Designing a nanobody against a phage integrase SAM-like domain

The target is a phage integrase SAM-like domain-containing protein from Bacillaceae.

Target sequence: MQLEETIEEYFYHCMDKGFTPKIMKNKRQEIKQIKEFLQEKRGIRELESISVHDLKAYIRLKQKSGLKLEGIVSMWKIIAAFFSWCEKKEYIKENIAKKWKHQRRLIRF

Starting nanobody binder, numbered sequentially along its chain: EVQLVESGGGLVQAGGSLRLSCVASGITLEKNILAWYRQPPGNERDWVATIYKDQTLYADSVKGRFTVSRDNAKNTLYLQMNSLEPEDTATYYCWDFTNDIWGQGTLVTVSS

Predicted complex (target, then binder):
């Protein structure tokens, strides 16, 4: 499945929740950033091609850019919700964002 | 330049109808997630309706009364509002969520 089309379907799903524009914009911004990283830095354009290692690489990039712990946790909750939705829709066999088992390891102290 | 321009607002009595239009320039609406929001006086913007491809979603407060649609040839988003109630009084905004572009808003006032 194409990553970009799946992300658009996810945002349509989020609209049904009646979120405020501020919440919807924040979700779009965070997911757009990881999409661009996957496409431009990892060469990934299909949902099924995303691995745990790609997600780890993205977290490290944000840590190196100076994003603080609270920002990384906030960002990760948004990203993990997308992958949880993909698993529920059976677009992926397992939620790779949760395969990491704990957020503290992803954040790395 | 990319622009959304709403029109069709005005003063209407309870039970009446209005059709709002949102005309786009500089972008094509057909494949985008498009939404109507409304801002009642002194409040935040509340979601009203969304259209994406052939799919539509509505807030519970407007289901059965409002219809969102898109005319691709005219590059225009519509909101047909029927059985209007005073609680529908608000400034109505169209939002191209895909491109993150808002219109200027059009005021709808529903009198009893």
């Amino acid at each position: 499945m194409q990553l970009e089309e799946t992300i658009e379907e996810y945002f349509y799903h989020c609209m049904d929740k009646g979120f405020t524009p501020k919440i919807m914009k924040n979700k779009r911004q965070e997911i757009k950033q990881i999409k661009e990283f996957l496409q431009e830095k990892r060469g990934i354009r299909e949902l099924e091609s995303i691995s745990v290692h790609d997600l780890k690489a993205y977290i490290r990039l944000k840590q190196k850019s100076g994003l603080k712990l609270e920002g990384i946790v906030s960002m990760w909750k948004i990203i993990a919700a997308f992958f949880s939705w993909c698993e529920k829709k059976e677009y992926i066999k397992e939620n790779i964002a949760k395969k990491w088992k704990h957020q503290r390891r992803l954040i790395r102290f | 330049e990319v622009q959304l321009v709403e029109s069709g607002g005005g003063l209407v009595q309870a039970g009446g109808s209005l059709r709002l239009s949102c005309v786009a320039s500089g972008i094509t609406l057909e494949k985008n997630i498009l939404a109507w929001y409304r801002q009642p006086p002194g409040n935040e913007r509340d979601w009203v309706a969304t259209i994406y491809k052939d799919q539509t979603l509505y807030a519970d407060s407007v289901k059965g009364r409002f219809t969102v649609s898109r005319d691709n040839a005219k590059n225009t988003l519509y909101l047909q509002m029927n059985s209007l109630e005073p609680e529908d009084t608000a400034t109505y905004y169209c939002w191209d969520f895909t491109n993150d572009i808002w219109g200027q808003g059009t005021l709808v006032t529903v009198s009893s």

All the structures and binding effects described here come from computation, and none has been measured.

If we introduce Thr98Ile and Asp100Glu into the binder's CDR3 loop, should we expect it to improve? No, expect a steep decline. In the starting design, Thr98 only grazes the target's Glu8, while Asp100 forms salt bridges with the target's Lys25 and Arg28. The mutant has no reliable bound position. Glutamate keeps the negative charge, so its extra length may matter, or the greasy isoleucine may be responsible.

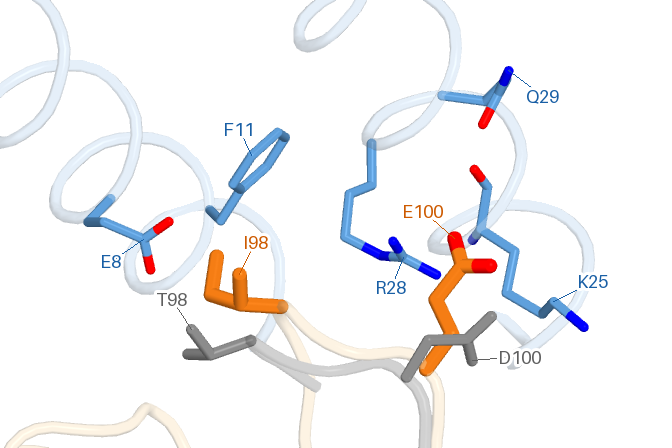
Thr98Ile and Asp100Glu are laid onto the earlier pose near target Glu8, Lys25 and Arg28, with old side chains gray, new ones orange and target residues blue. Throughout, dashed lines are the polar contacts of just the one model drawn; the text counts only contacts that most of the models share.

Do Gln55Leu and Asp100Trp leave the binder's affinity intact? No, predicted affinity drops. In CDR2, Leu55 rests against the target's Tyr12, as glutamine did. Trp100 lies against the target's Met24, Lys25 and Arg28 but cannot form salt bridges, and the binder's Trp95 loses contact with Met24. The added bulk probably fails to make up for the missing charge.

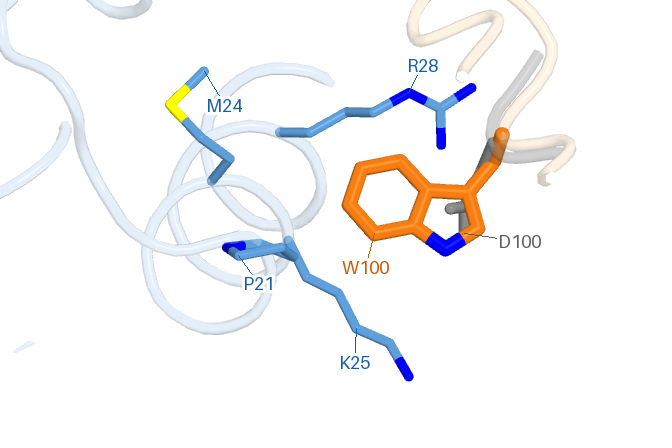
Asp100Trp is shown with target Pro21, Met24, Lys25 and Arg28.

Does Gln55Leu with Asp100Tyr hurt or help binding? It is predicted to hurt. Leu55 again meets the target's Tyr12, and Tyr100 touches the target's Lys25 and Arg28 without pairing with their charges. This basic patch seems to prefer an acid to an aromatic ring, although both this mutant and the previous one carry Leu55, which could share the blame.

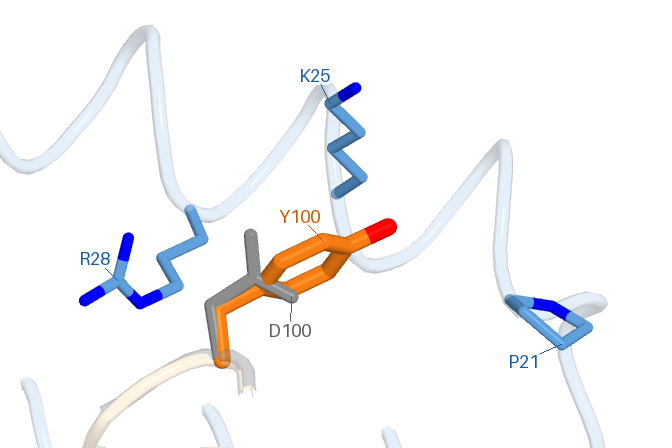
Asp100Tyr is shown with target Pro21, Lys25 and Arg28.

Should we expect an improvement from Leu57Val and Trp95Ser? No, expect much weaker binding. The binder's Leu57 in CDR2 covers the target's Tyr12, Met15 and Asp16, and its Trp95 in CDR3 covers Met15, Pro21 and Met24. With both shortened, the complex cannot be modelled with confidence. A likely reason is the loss of nonpolar surface around Met15, especially where a small polar serine replaces a broad ring.

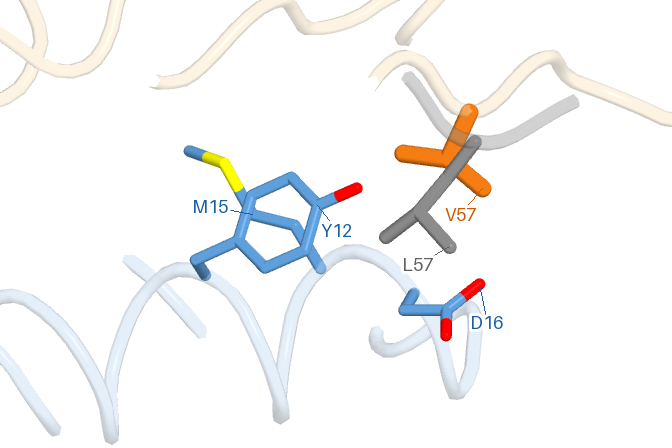
Leu57Val is shown with target Tyr12, Met15 and Asp16.

Does affinity survive Thr50Ile and Leu57Phe? No, predicted affinity falls sharply. The binder's Thr50 and Leu57, both in CDR2, sit against the target's Tyr12 and Met15, which lie on the same face of a helix. Once both side chains are enlarged, no dependable binding arrangement emerges. Hydrophobic groups should suit this surface, so crowding is a plausible explanation.

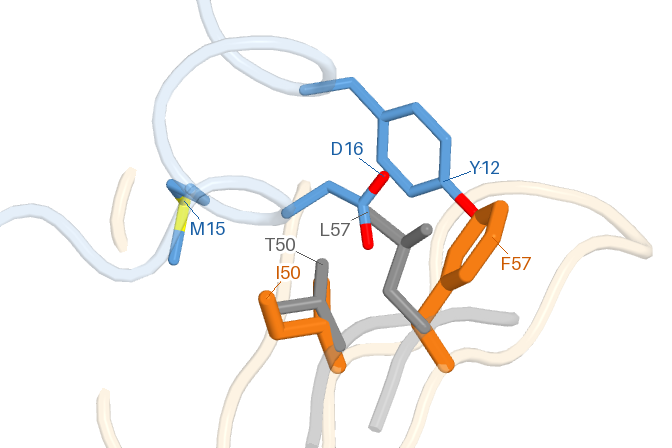
Thr50Ile and Leu57Phe are shown with target Tyr12, Met15 and Asp16.

Do Ile33Ser and Asp100Asn hurt or help? They hurt badly in the prediction. The binder's Ile33, in CDR1, nestles among the target's Glu8, Phe11, Tyr12 and Met15, and serine offers little to fill that space. Asparagine keeps the shape of Asp100 but removes the charge that attracts the target's Lys25 and Arg28. Either loss could explain why the mutant's placement becomes uncertain.

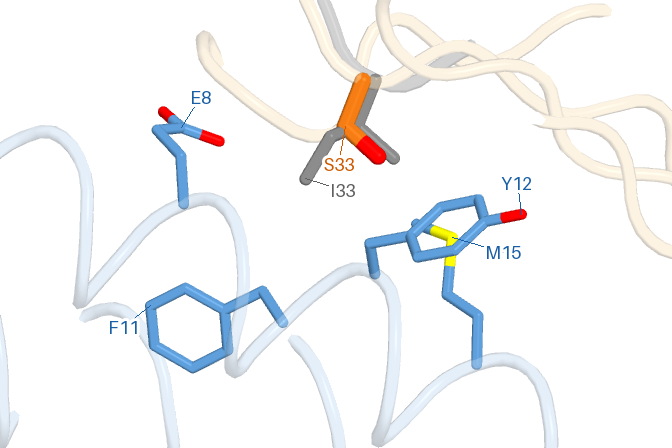
Ile33Ser is shown with target Glu8, Phe11, Tyr12 and Met15.

If we introduce Ile33Trp and Leu57Ile, should the binder improve? No, a large decline is expected. Tryptophan may be too big for the spot Ile33 occupies beside the target's Phe11 and Tyr12. Isoleucine branches closer to the backbone than Leu57 does, which could alter the fit against the target's Met15 and Asp16. The mutant yields no trustworthy complex in which to check either idea.

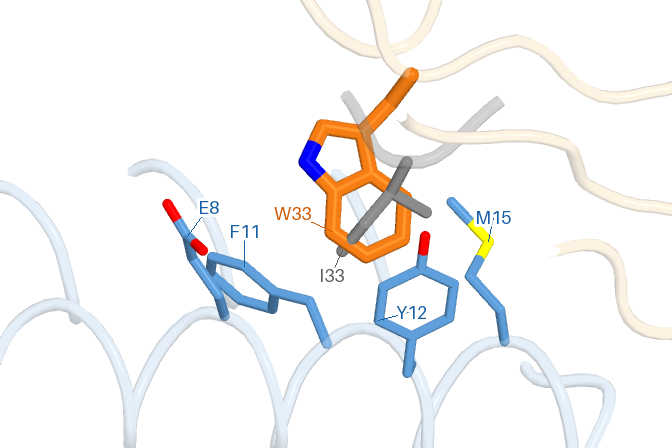
Ile33Trp is shown with target Glu8, Phe11, Tyr12 and Met15.

Do Gln55Trp and Thr56Val leave affinity unchanged? No, predicted affinity actually increases. Trp55 keeps glutamine's contact with the target's Tyr12 and also reaches Glu9. Val56 preserves threonine's hydrogen bond to Tyr12, which comes from the binder's backbone. Elsewhere, the binder's Tyr37 loses a hydrogen bond to the backbone of the target's Phe19, and its Trp47 and Phe97 lose contact with the target's Gly18 and Met15, respectively. Broader coverage of the helix may outweigh these losses, though the two replacements cannot be credited separately. This mutant becomes the best design so far, and both are carried forward.

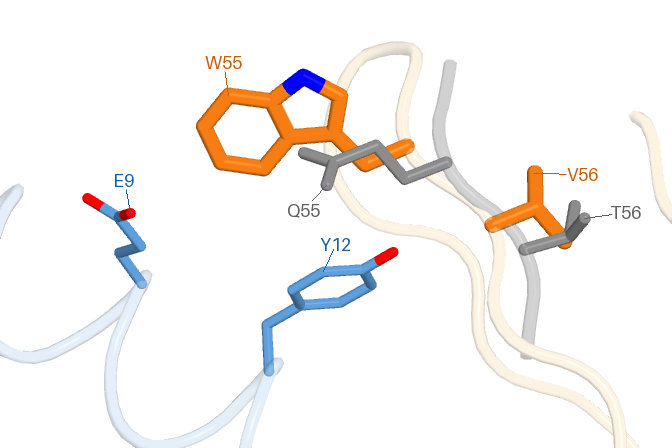
Gln55Trp and Thr56Val are shown with target Glu9 and Tyr12.

Does adding Tyr52Gln and Asp100Tyr hurt or help? It is predicted to hurt severely. In the best design so far, the binder's Tyr52 in CDR2 lies against the target's Glu8 and Tyr12, and Asp100 still pairs with Lys25 and Arg28. The mutant gives up both the ring at 52 and the charge at 100, and has no convincing bound position. Weakening two separate parts of the interface may be too much.

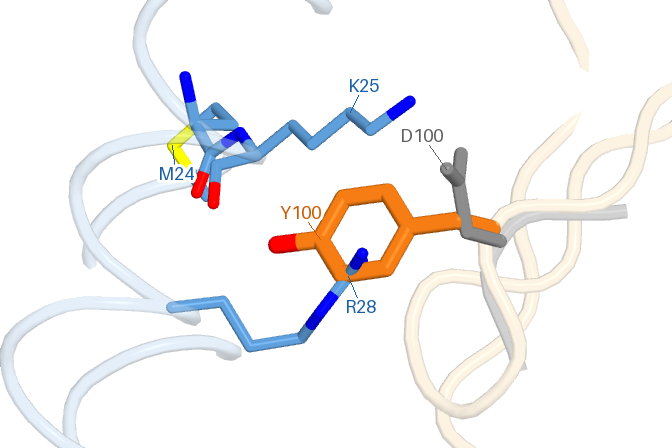
Asp100Tyr is laid onto the earlier pose beside target Met24, Lys25 and Arg28.

Should we expect Tyr52Arg with Asp100Tyr to improve the binder? No, expect another large decline. Arginine could in principle pair with the target's nearby glutamates, but it lacks the aromatic ring that Tyr52 sets against the target's Glu8 and Tyr12. The salt bridges from the binder's Asp100 are also forfeited. The complex is again uncertain, so nothing suggests that the new positive charge compensates.

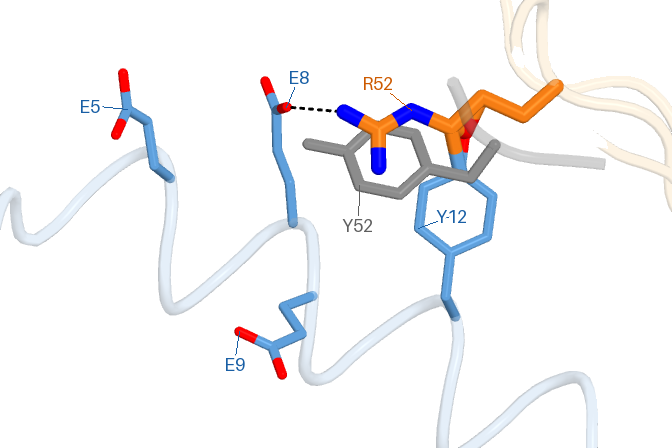
Tyr52Arg is shown with target Glu5, Glu8, Glu9 and Tyr12.

Is affinity intact after Thr50Met and Trp55Ile? No, it is predicted to drop steeply. Methionine puts a longer chain where the binder's Thr50 meets the target's Tyr12 and Met15, while isoleucine removes the ring spanning the target's Glu9 and Tyr12. The mutant cannot be placed reliably. It may be overfilled at one position, underfilled at the other, or both.

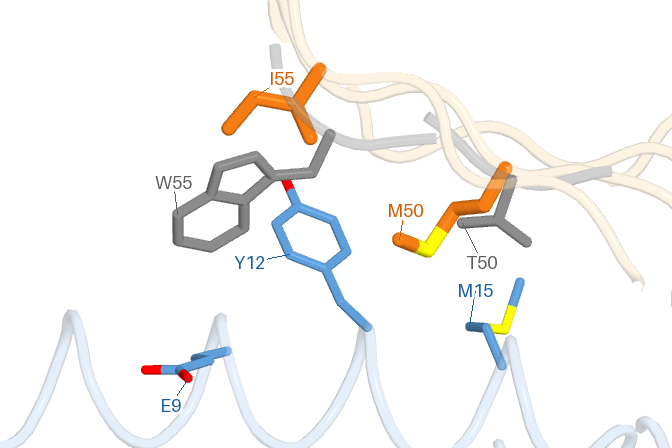
Thr50Met and Trp55Ile are shown with target Glu9, Tyr12 and Met15.

Do Tyr52Trp and Leu57Gln hurt or help? They are predicted to help. Trp52 retains tyrosine's contacts with the target's Glu8 and Tyr12 and extends to Glu9. Gln57 still touches the target's Tyr12 and Asp16, and its amide makes a hydrogen bond to Asp16 that leucine could not. The binder's Lys53 also gains a salt bridge to the target's Glu5, and its Phe97 regains Met15. The wider ring and the polar partner for Asp16 may both contribute. This mutant is now the best design so far, and both replacements stay.

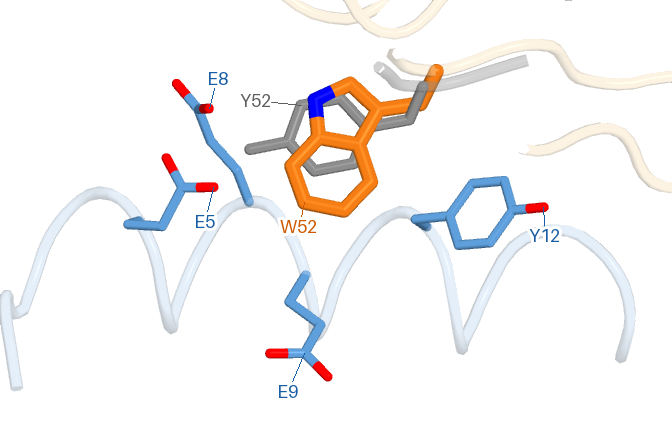
Tyr52Trp is shown with target Glu5, Glu8, Glu9 and Tyr12.

If we now introduce Trp95Leu and Asn99Gln in CDR3, should we expect a gain? No, expect a decline. Trp95 covers the target's Met15, Pro21 and Met24, and Asn99 just brushes Arg28, but neither new side chain keeps a consistent contact. The binder's Tyr37 picks up Met15 and its Asp100 pairs with Arg28, while its Thr98 loses a backbone hydrogen bond to Arg28. Leucine is hydrophobic, but it appears too small to reach this patch.

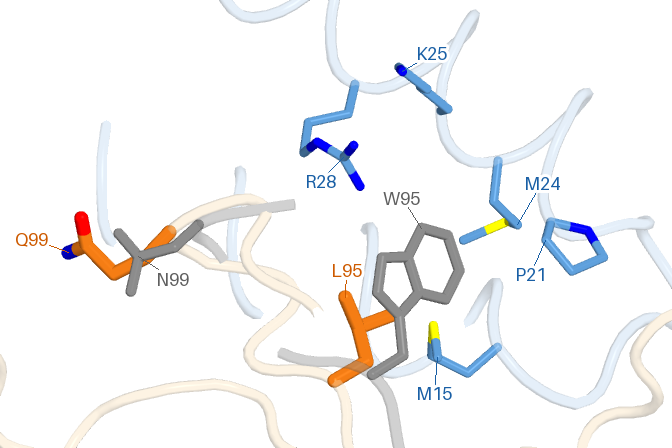
Trp95Leu and Asn99Gln are shown with target Met15, Pro21, Met24, Lys25 and Arg28.

Do Thr50Ala and Phe97His preserve affinity? No, predicted affinity decreases. Ala50 keeps the target's Met15 but lets go of Tyr12. Phe97, in CDR3, touches the target's Phe11, Met15, Met24 and Arg28; histidine loses Met15, though it still hydrogen bonds to Arg28. The binder's Trp95 also leaves Met15. New hydrogen bonds form from the binder's Trp55 backbone and Thr98 to the target's Tyr12 and Glu8, while those from Gln57 to Asp16 and from Thr98 to Arg28 disappear. Thinner nonpolar coverage of Met15 and Tyr12 is a plausible cause of the decline.

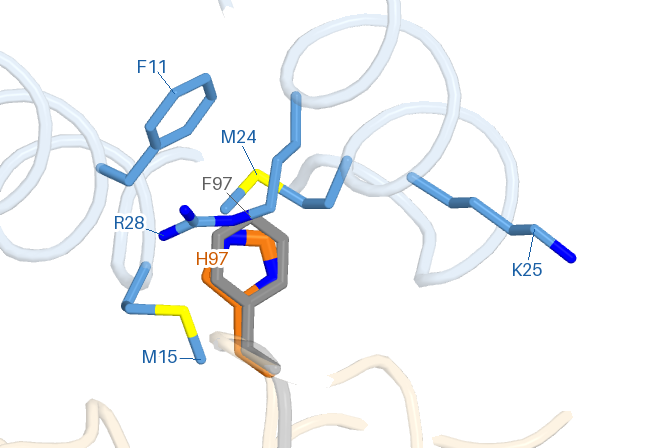
Phe97His is shown with target Phe11, Met15, Met24, Lys25 and Arg28.

Does pairing Thr50Met with Asn99Leu hurt or help? It hurts a great deal in the prediction. Met50 keeps threonine's contacts with the target's Tyr12 and Met15 and adds Asp16, while Leu99 gives up only a faint touch on the target's Arg28. These contacts do not explain so large a decline. Still, every mutant with a larger residue at the binder's position 50 has fared poorly, which suggests limited room there.

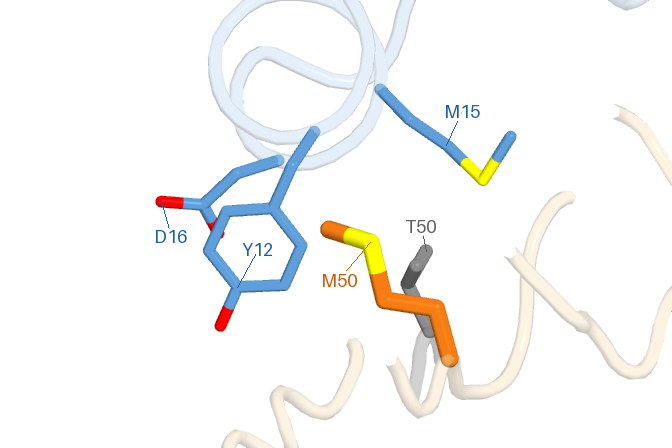
Thr50Met is shown with target Tyr12, Met15 and Asp16.

Should Val56Asp and Phe97Arg make the binder better? No, expect it to be far weaker. Val56 hydrogen bonds to the target's Tyr12 through its backbone, and aspartate adds a negative charge near an acidic helix. Arginine at 97 brings a positive charge to the target's nonpolar Phe11, Met15 and Met24, close to Arg28. Either mismatch might be why no credible bound arrangement is found.

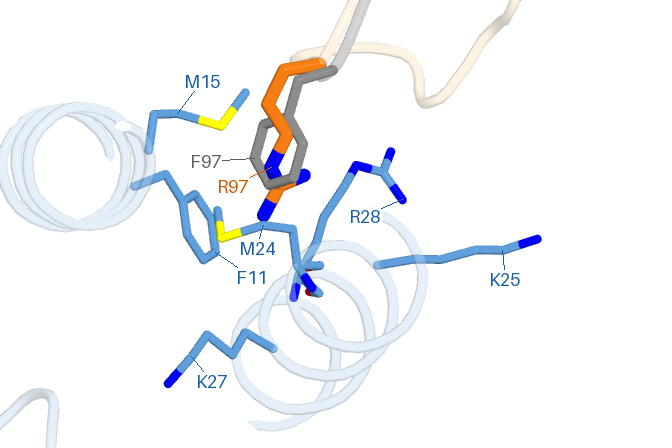
Phe97Arg is laid onto the earlier pose among target Phe11, Met15, Met24 and Arg28.

Do Thr50Gln and Phe97Met leave affinity intact? No, a large drop is predicted. Gln50 keeps the target's Tyr12 and Met15 and adds a hydrogen bond to the Tyr12 backbone. Met97 retains the target's Phe11, Met15 and Met24 and the backbone hydrogen bond to Arg28, but no longer lies against Arg28. The binder's framework Trp47 loses the target's Met15 and Asp16. The longer residue at 50 may displace Trp47, and flexible methionine may be a poor substitute for a flat ring.

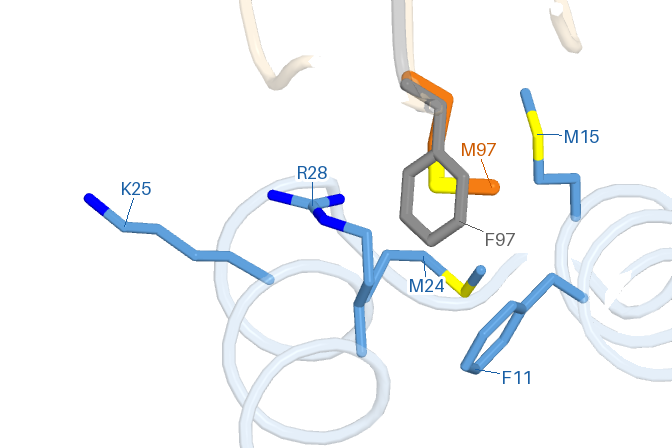
Phe97Met is shown with target Phe11, Met15, Met24 and Arg28.

Do Lys53Asn and Thr98Gly hurt or help? They are expected to hurt. The binder's Lys53, in CDR2, forms a salt bridge with the target's Glu5, whereas the shorter, neutral asparagine makes no lasting contact. Gly98 only skims the target's Arg28, losing threonine's backbone hydrogen bond, perhaps because the loop becomes more flexible. The binder's Asp100 gains a salt bridge to Arg28, but that is apparently not enough.

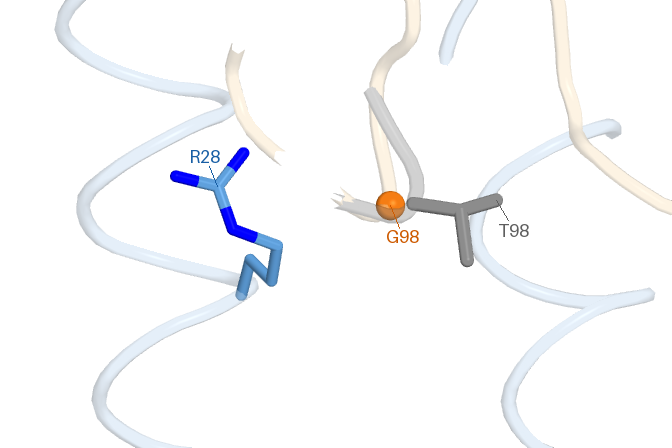
Thr98Gly is shown with target Arg28.

If we introduce Phe97Ile and Asp100Ser, should we expect improvement? No, expect a sharp decline. Isoleucine is smaller than the ring that spans the target's Phe11, Met15, Met24 and Arg28, and serine cannot keep Asp100's salt bridge with the target's Lys25. The mutant has no well-defined place on the target, probably because CDR3 gives up nonpolar coverage and charge pairing together.

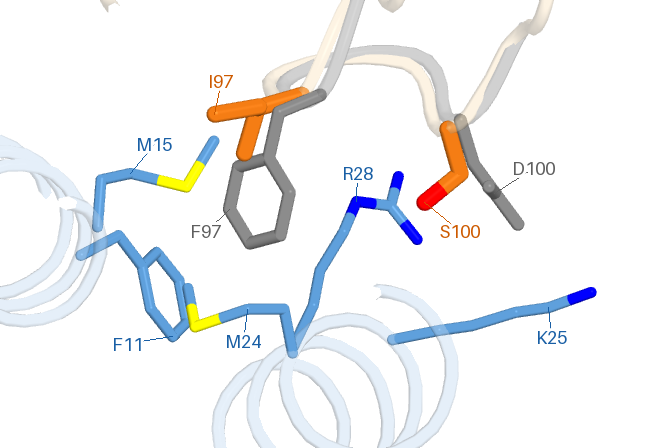
Phe97Ile and Asp100Ser are laid onto the earlier pose near target Phe11, Met15, Met24, Lys25 and Arg28.

The best design overall carries Tyr52Trp, Gln55Trp, Thr56Val and Leu57Gln, all in CDR2. It is predicted to bind far better than the starting design, and its interface is modelled with confidence.

Final sequence: EVQLVESGGGLVQAGGSLRLSCVASGITLEKNILAWYRQPPGNERDWVATIWKDWVQYADSVKGRFTVSRDNAKNTLYLQMNSLEPEDTATYYCWDFTNDIWGQGTLVTVSS

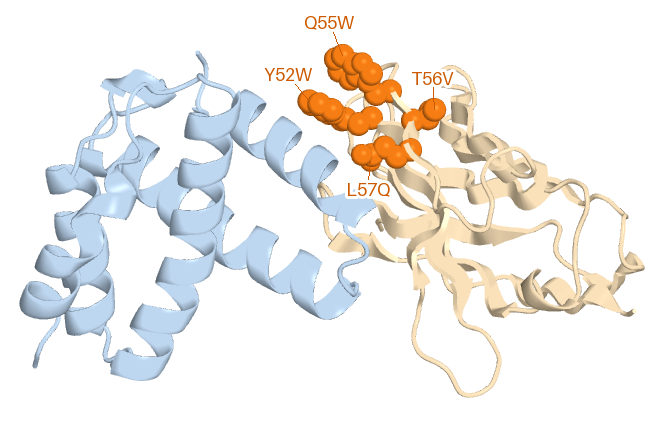
The final complex is shown with the target pale blue, the binder pale orange and the side chains that differ from the start as orange spheres.

What does this target want from a binder? The predictions favor close coverage of its Tyr12 and Met15 and of the neighboring nonpolar Phe11, Pro21 and Met24. On the binder, that means a medium hydrophobic residue, isoleucine, at 33, a compact threonine at 50, and aromatic rings at 95 and 97, supported by the framework's Tyr37, Trp47 and Trp102. Tryptophans at 52 and 55 are favored around the target's Tyr12, with Val56 supplying a backbone hydrogen bond.

At the edges, the predictions favor matched polar groups: the binder's Lys53 for the target's Glu5, Gln57 for Asp16, Asp100 for Lys25, and the backbones of Phe97 and Thr98 for Arg28. They disfavor resizing positions 33 or 50, giving up the rings at 52, 55, 95 or 97, placing a charge against the nonpolar patch, and replacing Asp100, even with glutamate. Because every mutant changes two residues at once, these preferences are inferred from pairs, and none is established for a single replacement.